# Reviewing minibinder variants against a MarR family protein from Halobacteria

Target sequence: MTNEKHEPSEHEERVLEVLKEGRTSADQPWGYTTPSRVAERFNLPRQRVNEAINRLTAAGWIKQVEENDTLIRGLYIFVDDPREN

Starting binder: SSEERIAEAVEIIVRDVRRMRRDGDDDERIIIRIIANITRSIEDNDETESVAIKIIREVYERLGFSDDIYERIKKLVSYLWKDQKYEKREEEQ

Here is the predicted structure of the unmutated complex.
């Protein structure tokens, strides 16, 4: 499922940065984020963040969170960065 | 009524979290379950962000989360509300 040949754009790297930061934070070791949080953190246009999230999702590096067979709109979680294997 | 829907959402969440704690689930999974239930309640009833915050507060009072977890959940729900409104507006013309 993960596209190991995908090459993230600058905006995709920033999405990954937020997600990885949350996974390793001692205060909040959670690996999920929303488009609005990324856009606000890096002062990016929401549309560009949405595009980056769509590309990372299509590559399988992140996914939209699902609970009880229902996708949670706007919530994404880190899956894998194959460059780190 | 809004108050009845809030009470129902709170009971579902509290029941679920107590079961998850008994089963040994970690905080991350518990938080996702809370967010999913709140998000579903909001979408199903087209509720406001203030309703979501009220649900979180009542769940916090019943379950006794740390203040850090409580604040994190509130922030995530607030961001999710903004994103859901943004996405809904895009679907409309």
């Amino acid at each position: 499922m993960t596209n190991e040949k995908h090459e993230p754009s600058e905006h995709e790297e920033r999405v990954l940065e937020v997600l990885k930061e949350g996974r390793t934070s001692a205060d909040q070791p959670w690996g999920y984020t929303t488009p609005s949080r990324v856009a606000e953190r890096f002062n990016l246009p929401r549309q560009r963040v949405n595009e980056a999230i769509n590309r990372l999702t299509a590559a399988g590096w992140i996914k939209q969170v699902e609970e009880n067979d229902t996708l949670i709109r706007g919530l994404y979680i880190f899956v894998d960065d194959p460059r780190e294997n | 009524s809004s108050e009845e829907r809030i009470a129902e959402a709170v009971e579902i969440i509290v029941r679920d979290v107590r079961r998850m704690r008994r089963d040994g689930d970690d905080d991350e999974r518990i938080i996702i379950r809370i967010i999913a239930n709140i998000t579903r309640s909001i979408e199903d009833n087209d509720e406001t962000e203030s309703v979501a915050i009220k649900i979180i507060r009542e769940v916090y009072e019943r379950l006794g989360f740390s203040d850090d977890i409580y604040e994190r959940i509130k922030k995530l729900v607030s961001y999710l509300w903004k994103d859901q409104k943004y996405e809904k507006r895009e679907e409309e013309q």

All structures and binding changes here are computational predictions, not measurements.

## Arg40Thr/Asp83Pro/Glu87Gln

Against the starting sequence, this variant is predicted to lose on affinity. No reliable complex emerges. Binder Asp83, in helix 4, hydrogen-bonds to target Thr34 and Ser36 and pairs with Arg46; proline cannot do this and may distort the helix. The binder also gives up Glu87's charge pairing with target Arg73, so the cause is uncertain.

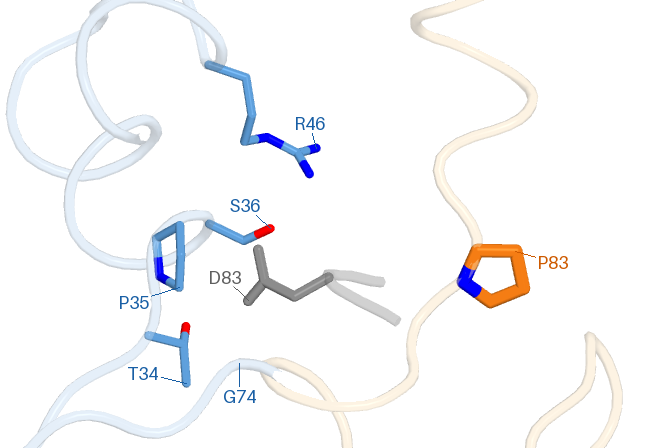
Asp83Pro overlaid on the starting pose near target Thr34, Ser36 and Arg46, with the old side chain gray, the new one orange and target residues blue. The close-ups each come from a single predicted structure, whose polar contacts are dashed; the text counts only contacts that most of the models share.

## Ala36Asn

Carrying Ala36Asn, the modelled complex appears more stable than the parent's. In binder helix 2, alanine merely rests against target Glu67 and Ile72. Asparagine keeps both contacts and hydrogen-bonds to Glu67's side chain and backbone, which likely explains the gain. This becomes the parent sequence.

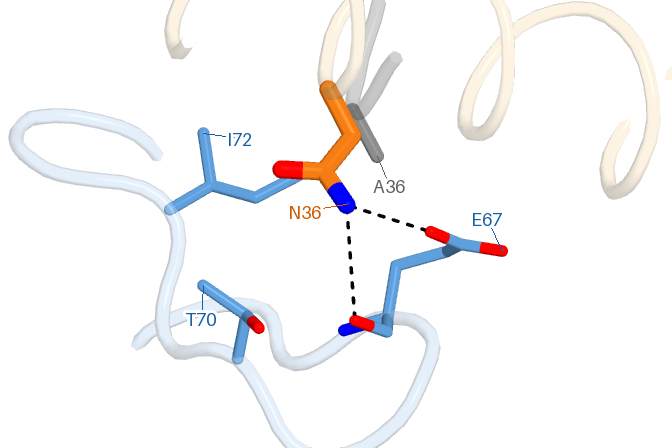
Ala36Asn beside target Glu67, Thr70 and Ile72.

## Glu28Arg/Leu63Ala/Leu76Met

With these mutations, the binder is predicted to bind less tightly. Arginine at binder position 28 touches target Pro29 and Tyr32 but lacks glutamate's hydrogen bond to Tyr32, and binder Asn36 loses its bond to the target backbone. Either loss could contribute. Met76 still meets target Leu75, while position 63 stays off the interface.

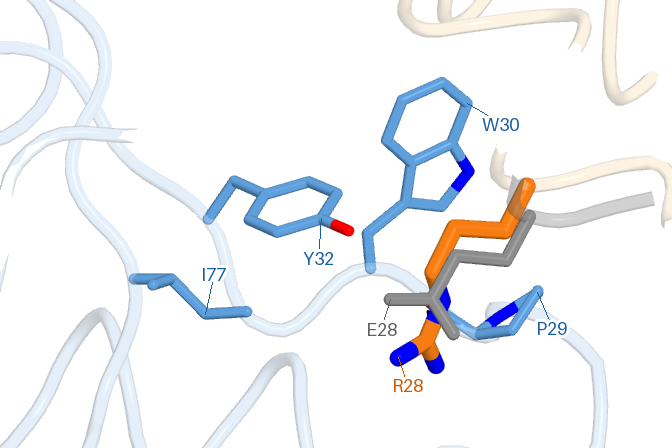
Glu28Arg near target Pro29, Trp30 and Tyr32.

## Ile31Phe/Tyr79Glu/Asp83Val

Against the parent sequence, this variant wins on predicted affinity. Binder Phe31 reaches target Trp30, which isoleucine did not steadily contact. In helix 4, Glu79 trades tyrosine's hydrogen bond to target Glu40 for a salt bridge with Arg37, a hydrogen bond to Thr34 and a backbone hydrogen bond with Ser36. Binder Val83 drops aspartate's polar contacts and simply lies against target Pro35. The acidic anchor effectively moves one helical turn, though no mutation can be credited alone. All three carry forward.

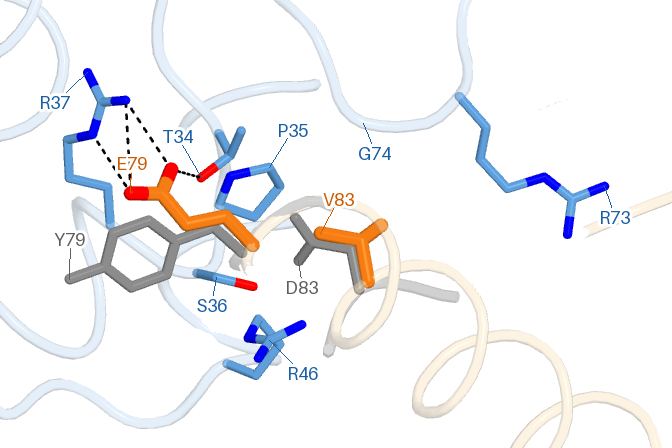
Tyr79Glu and Asp83Val beside target Thr34, Pro35, Ser36, Arg37 and Arg46.

## Glu28Gln/Glu79Met

Carrying this pair, the complex is predicted to be far less stable. The binder finds no dependable placement. Methionine cannot reproduce Glu79's polar contacts with target Thr34 and Arg37, a plausible cause, although neutralizing binder Glu28 beside target Tyr32 may also matter.

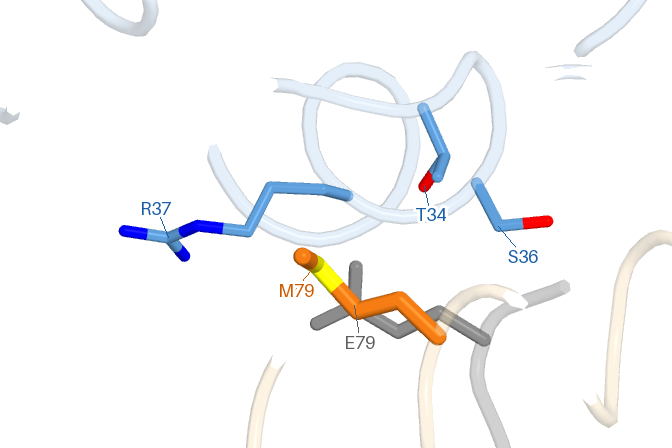
Glu79Met near target Thr34, Ser36 and Arg37.

## Ile35Leu/Glu43Lys

With these helix 2 mutations, modelled binding is much weaker. The binding geometry is unresolved. Binder Ile35 only grazes target Leu75, whereas Glu43 pairs with target Arg73. Lysine could turn that attraction into repulsion, but its effect is not isolated.

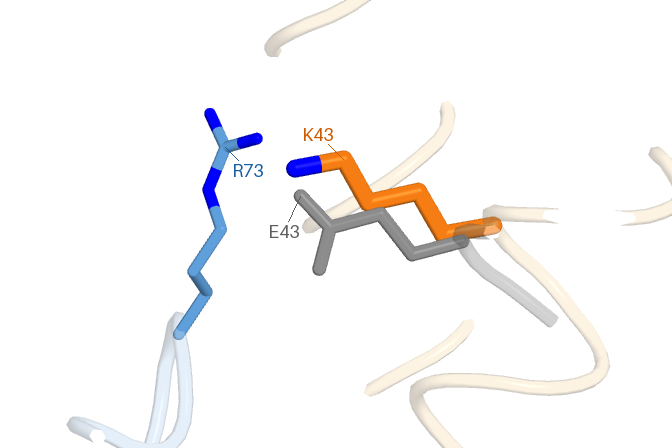
Glu43Lys near target Arg73.

## Glu79Tyr

Against the parent sequence, this reversion loses heavily on predicted affinity. It yields no trustworthy complex, suggesting that the binder now depends on Glu79's contacts with target Thr34 and Arg37. Tyrosine was accommodated earlier, perhaps because binder Asp83 then anchored the same target patch.

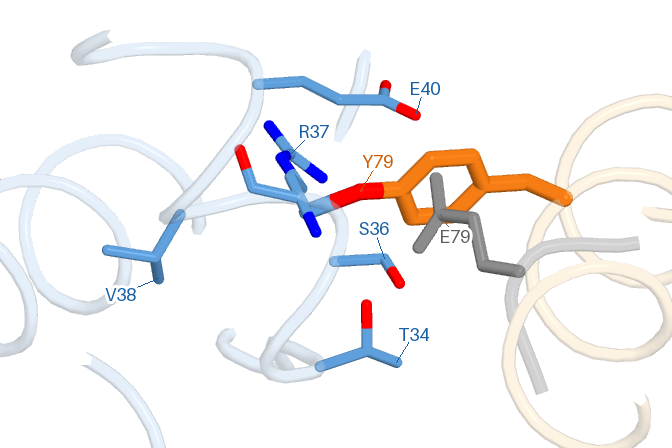
Glu79Tyr near target Thr34, Ser36, Arg37 and Glu40.

## Val83Thr

Carrying Val83Thr, the computed complex appears less stable. Threonine still touches target Pro35, but binder Glu79 loses its backbone hydrogen bond with target Ser36. A new salt bridge from binder Lys75 to target Asp27 does not make up the difference. With Glu79 present, a nonpolar contact with the proline may suit better than a hydroxyl.

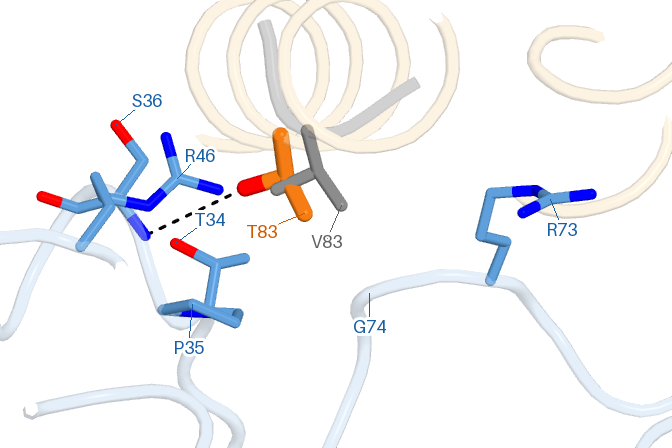
Val83Thr beside target Thr34, Pro35 and Ser36.

## Phe31Leu/Arg33Lys

With this pair, the binder is expected to bind less tightly. Binder Leu31 still meets target Trp30, and Lys33 keeps the salt bridge with target Glu67 but loses arginine's close packing. Binder Asn36's bond to the Glu67 backbone also goes, and Leu76 shifts from target Leu75 to Pro29. The smaller side chains may seat the binder less well.

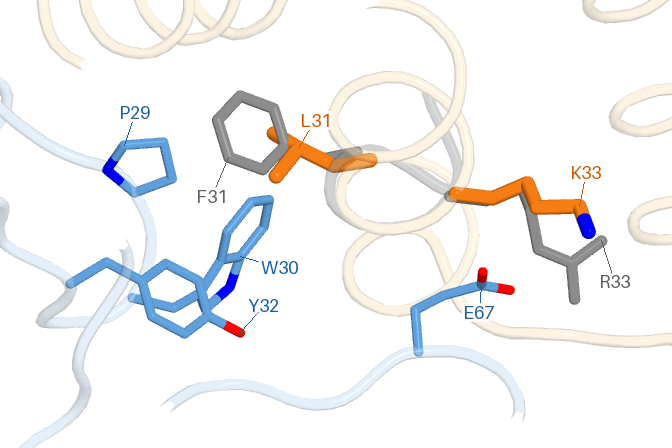
Phe31Leu and Arg33Lys near target Trp30, Tyr32 and Glu67.

## Glu43Asp/Glu87His/Glu91Asp

Against the parent sequence, this variant falls far behind on predicted affinity. Both salt bridges to target Arg73 disappear: the binder's shorter Asp43 makes no steady contact, and His87 touches the arginine without pairing. Binder position 91 loses only a marginal contact. Leaving Arg73 without an acidic partner is the likely cost.

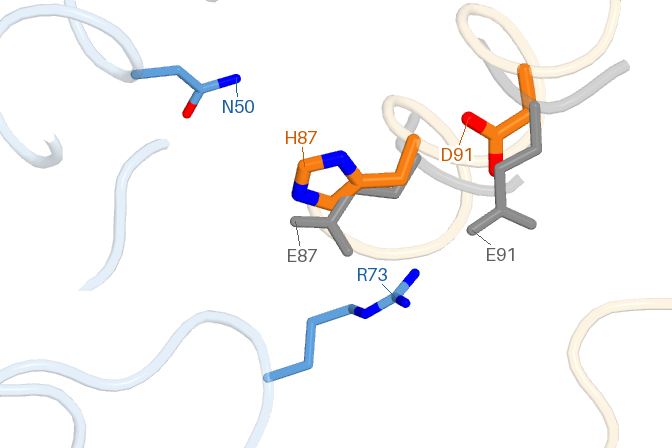
Glu87His and Glu91Asp near target Asn50 and Arg73.

## Glu28Gly/Val83Ile/Tyr86His

Carrying these mutations, the modelled complex appears much less stable. No credible arrangement is found. On the binder, glycine removes Glu28's contacts with target Trp30 and Tyr32, isoleucine adds bulk by target Pro35, and histidine shrinks the ring beside target Arg46. Their effects cannot be separated.

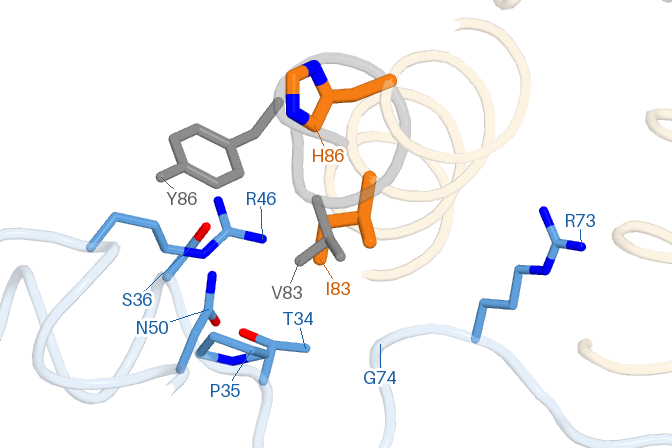
Val83Ile and Tyr86His near target Pro35, Ser36 and Arg46.

## Ile69Leu/Leu76Ile

With these helix 4 mutations, the binder is predicted to bind more tightly. Binder Leu69 reaches target Trp30, which Ile69 does not steadily touch in the parent, and Ile76 keeps the contact with target Leu75. Binder Ile32 also gains target Val65. Improved hydrophobic fit may outweigh binder Lys75's new, repulsive proximity to target Arg37. The pair joins the parent sequence.

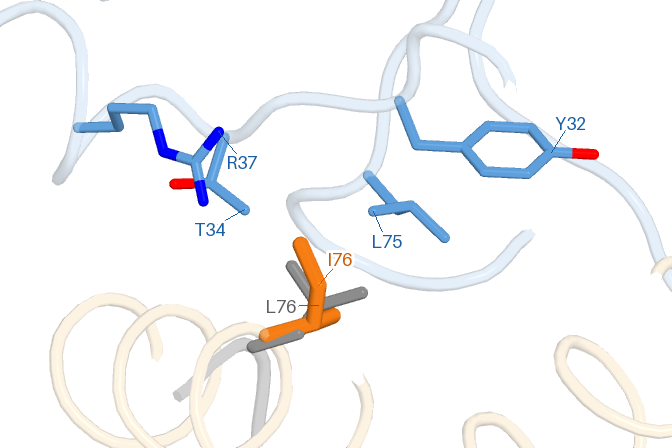
Leu76Ile near target Tyr32, Thr34 and Leu75.

## Ile32Leu/Glu43Phe/Lys82Asp

Against the parent sequence, this variant roughly ties on predicted affinity and is not kept. Binder Leu32 preserves isoleucine's contacts. Phe43 lies against target Arg73 without a salt bridge, though binder Glu87 retains its own. Binder Asp82 exchanges lysine's pairing with target Glu40 for bonds to Arg46 and Ser36, while Glu79 and Leu80 each lose a contact. Gains and losses may cancel.

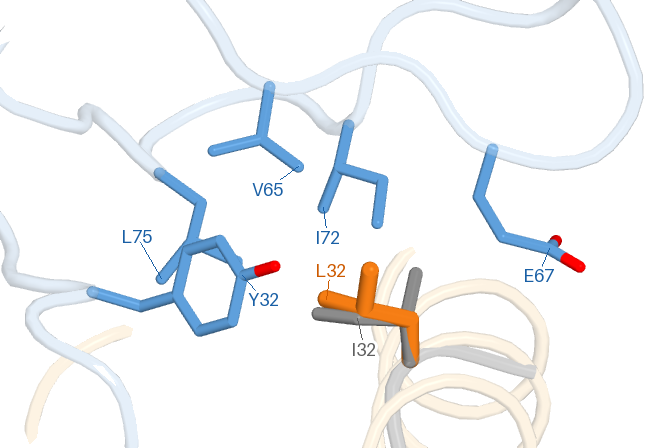
Ile32Leu beside target Tyr32, Val65 and Glu67.

## Val51Thr/Val77Leu/Glu90Gln

Carrying these mutations, the computed complex appears about as stable. None of these binder positions, in helices 3 and 4, steadily touches the target before or after, which fits the outcome. The parent sequence stays.

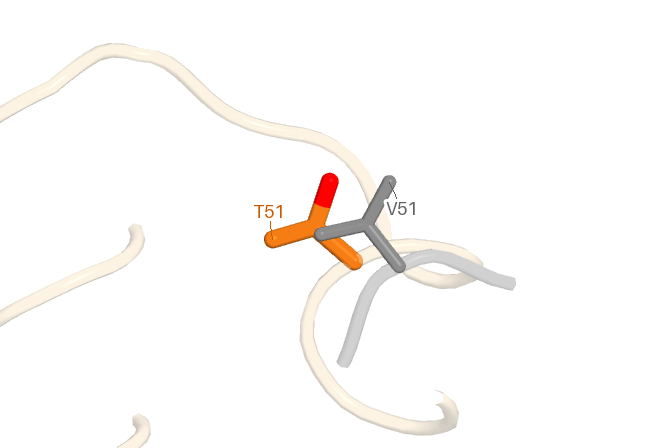
Val51Thr, with no target residue close enough to draw.

## Asp44Ala/Arg72Lys

With this pair, predicted binding is about as tight, and the parent stands. Binder Lys72 keeps target Pro29 but loses arginine's contacts with Ala26, including a backbone hydrogen bond. A salt bridge from binder Lys75 to target Asp27 may compensate. Binder position 44 makes no steady contact.

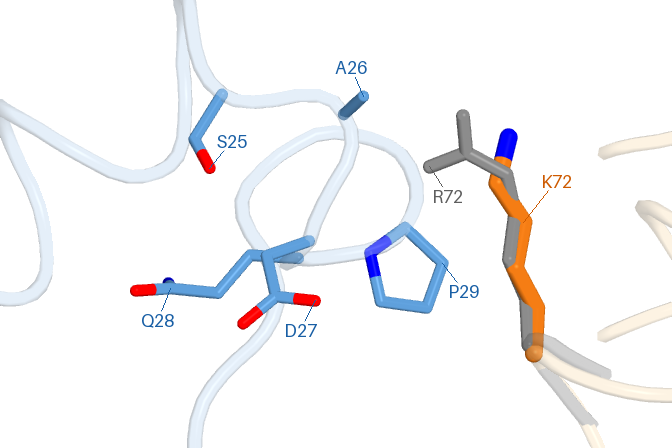
Arg72Lys near target Ala26, Asp27 and Pro29.

## Lys75Glu/Lys82Leu

Against the parent sequence, this variant loses badly on predicted affinity. Binder Glu75 turns a repulsion with target Arg37 into a salt bridge, yet no longer touches Asp27. Binder Leu82 meets target Ser36 but cannot pair with Glu40, and binder Glu43 loses its bridge to target Arg73. Both bridges also vanish in an earlier tie, so the contacts do not fully explain the drop.

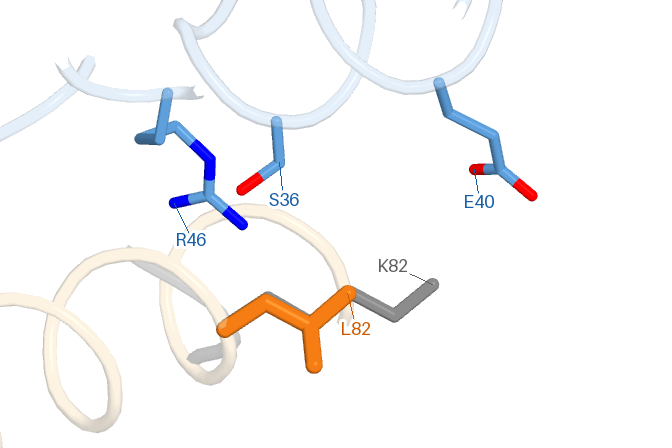
Lys82Leu near target Ser36, Glu40 and Arg46.

## Phe31Tyr/Ile32Leu/Glu87Gln

Carrying these mutations, the modelled complex appears about as stable, so they are not adopted. Binder Tyr31 keeps target Pro29, Trp30 and Tyr32, and Leu32 keeps Tyr32, Val65 and Glu67. Binder Gln87 hydrogen-bonds to target Arg73 instead of forming a salt bridge, perhaps tolerably because Glu43 still supplies one.

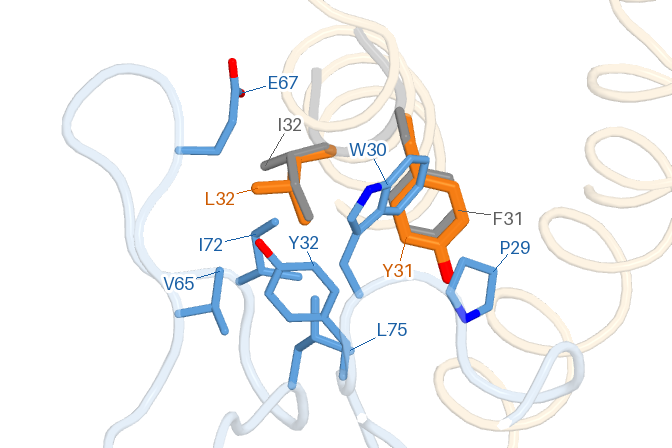
Phe31Tyr and Ile32Leu beside target Pro29, Trp30, Tyr32 and Val65.

## The resulting design

The best design combines Ile31Phe, Ala36Asn, Ile69Leu, Leu76Ile, Tyr79Glu and Asp83Val. It is predicted to bind far better than the start, with a confidently modelled interface.

Final binder: SSEERIAEAVEIIVRDVRRMRRDGDDDERIFIRIINNITRSIEDNDETESVAIKIIREVYERLGFSDDLYERIKKIVSELWKVQKYEKREEEQ

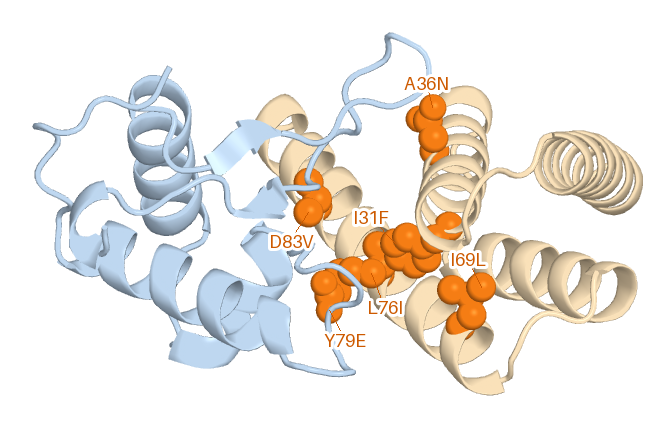
The whole final complex, with the target pale blue, the binder pale orange and side chains that differ from the start as orange spheres.

## What the predictions favor

Binder helices 2 and 4 carry the interface. The clearest preferences, each tested singly, are Asn36 hydrogen-bonding to target Glu67, Glu79 engaging target Thr34 and Arg37, and Val83 rather than threonine against target Pro35.

Grouped mutations give weaker evidence for the rest. Around target Trp30 and Tyr32, the predictions favor an aromatic residue at binder position 31, leucine at 69 and glutamate at 28. Aliphatic side chains at binder positions 32, 76 and 80 cover target Val65 and Leu75, and binder Arg33 suits target Glu67. Target Arg73 appears to need at least one glutamate partner, at binder position 43 or 87.

The predictions argue against removing Glu79 while position 83 is valine, and caution against proline at 83, lysine at 43, or stripping both acidic partners from target Arg73. They also disfavor Lys75Glu/Lys82Leu, so repairing one charge clash does not ensure a better interface.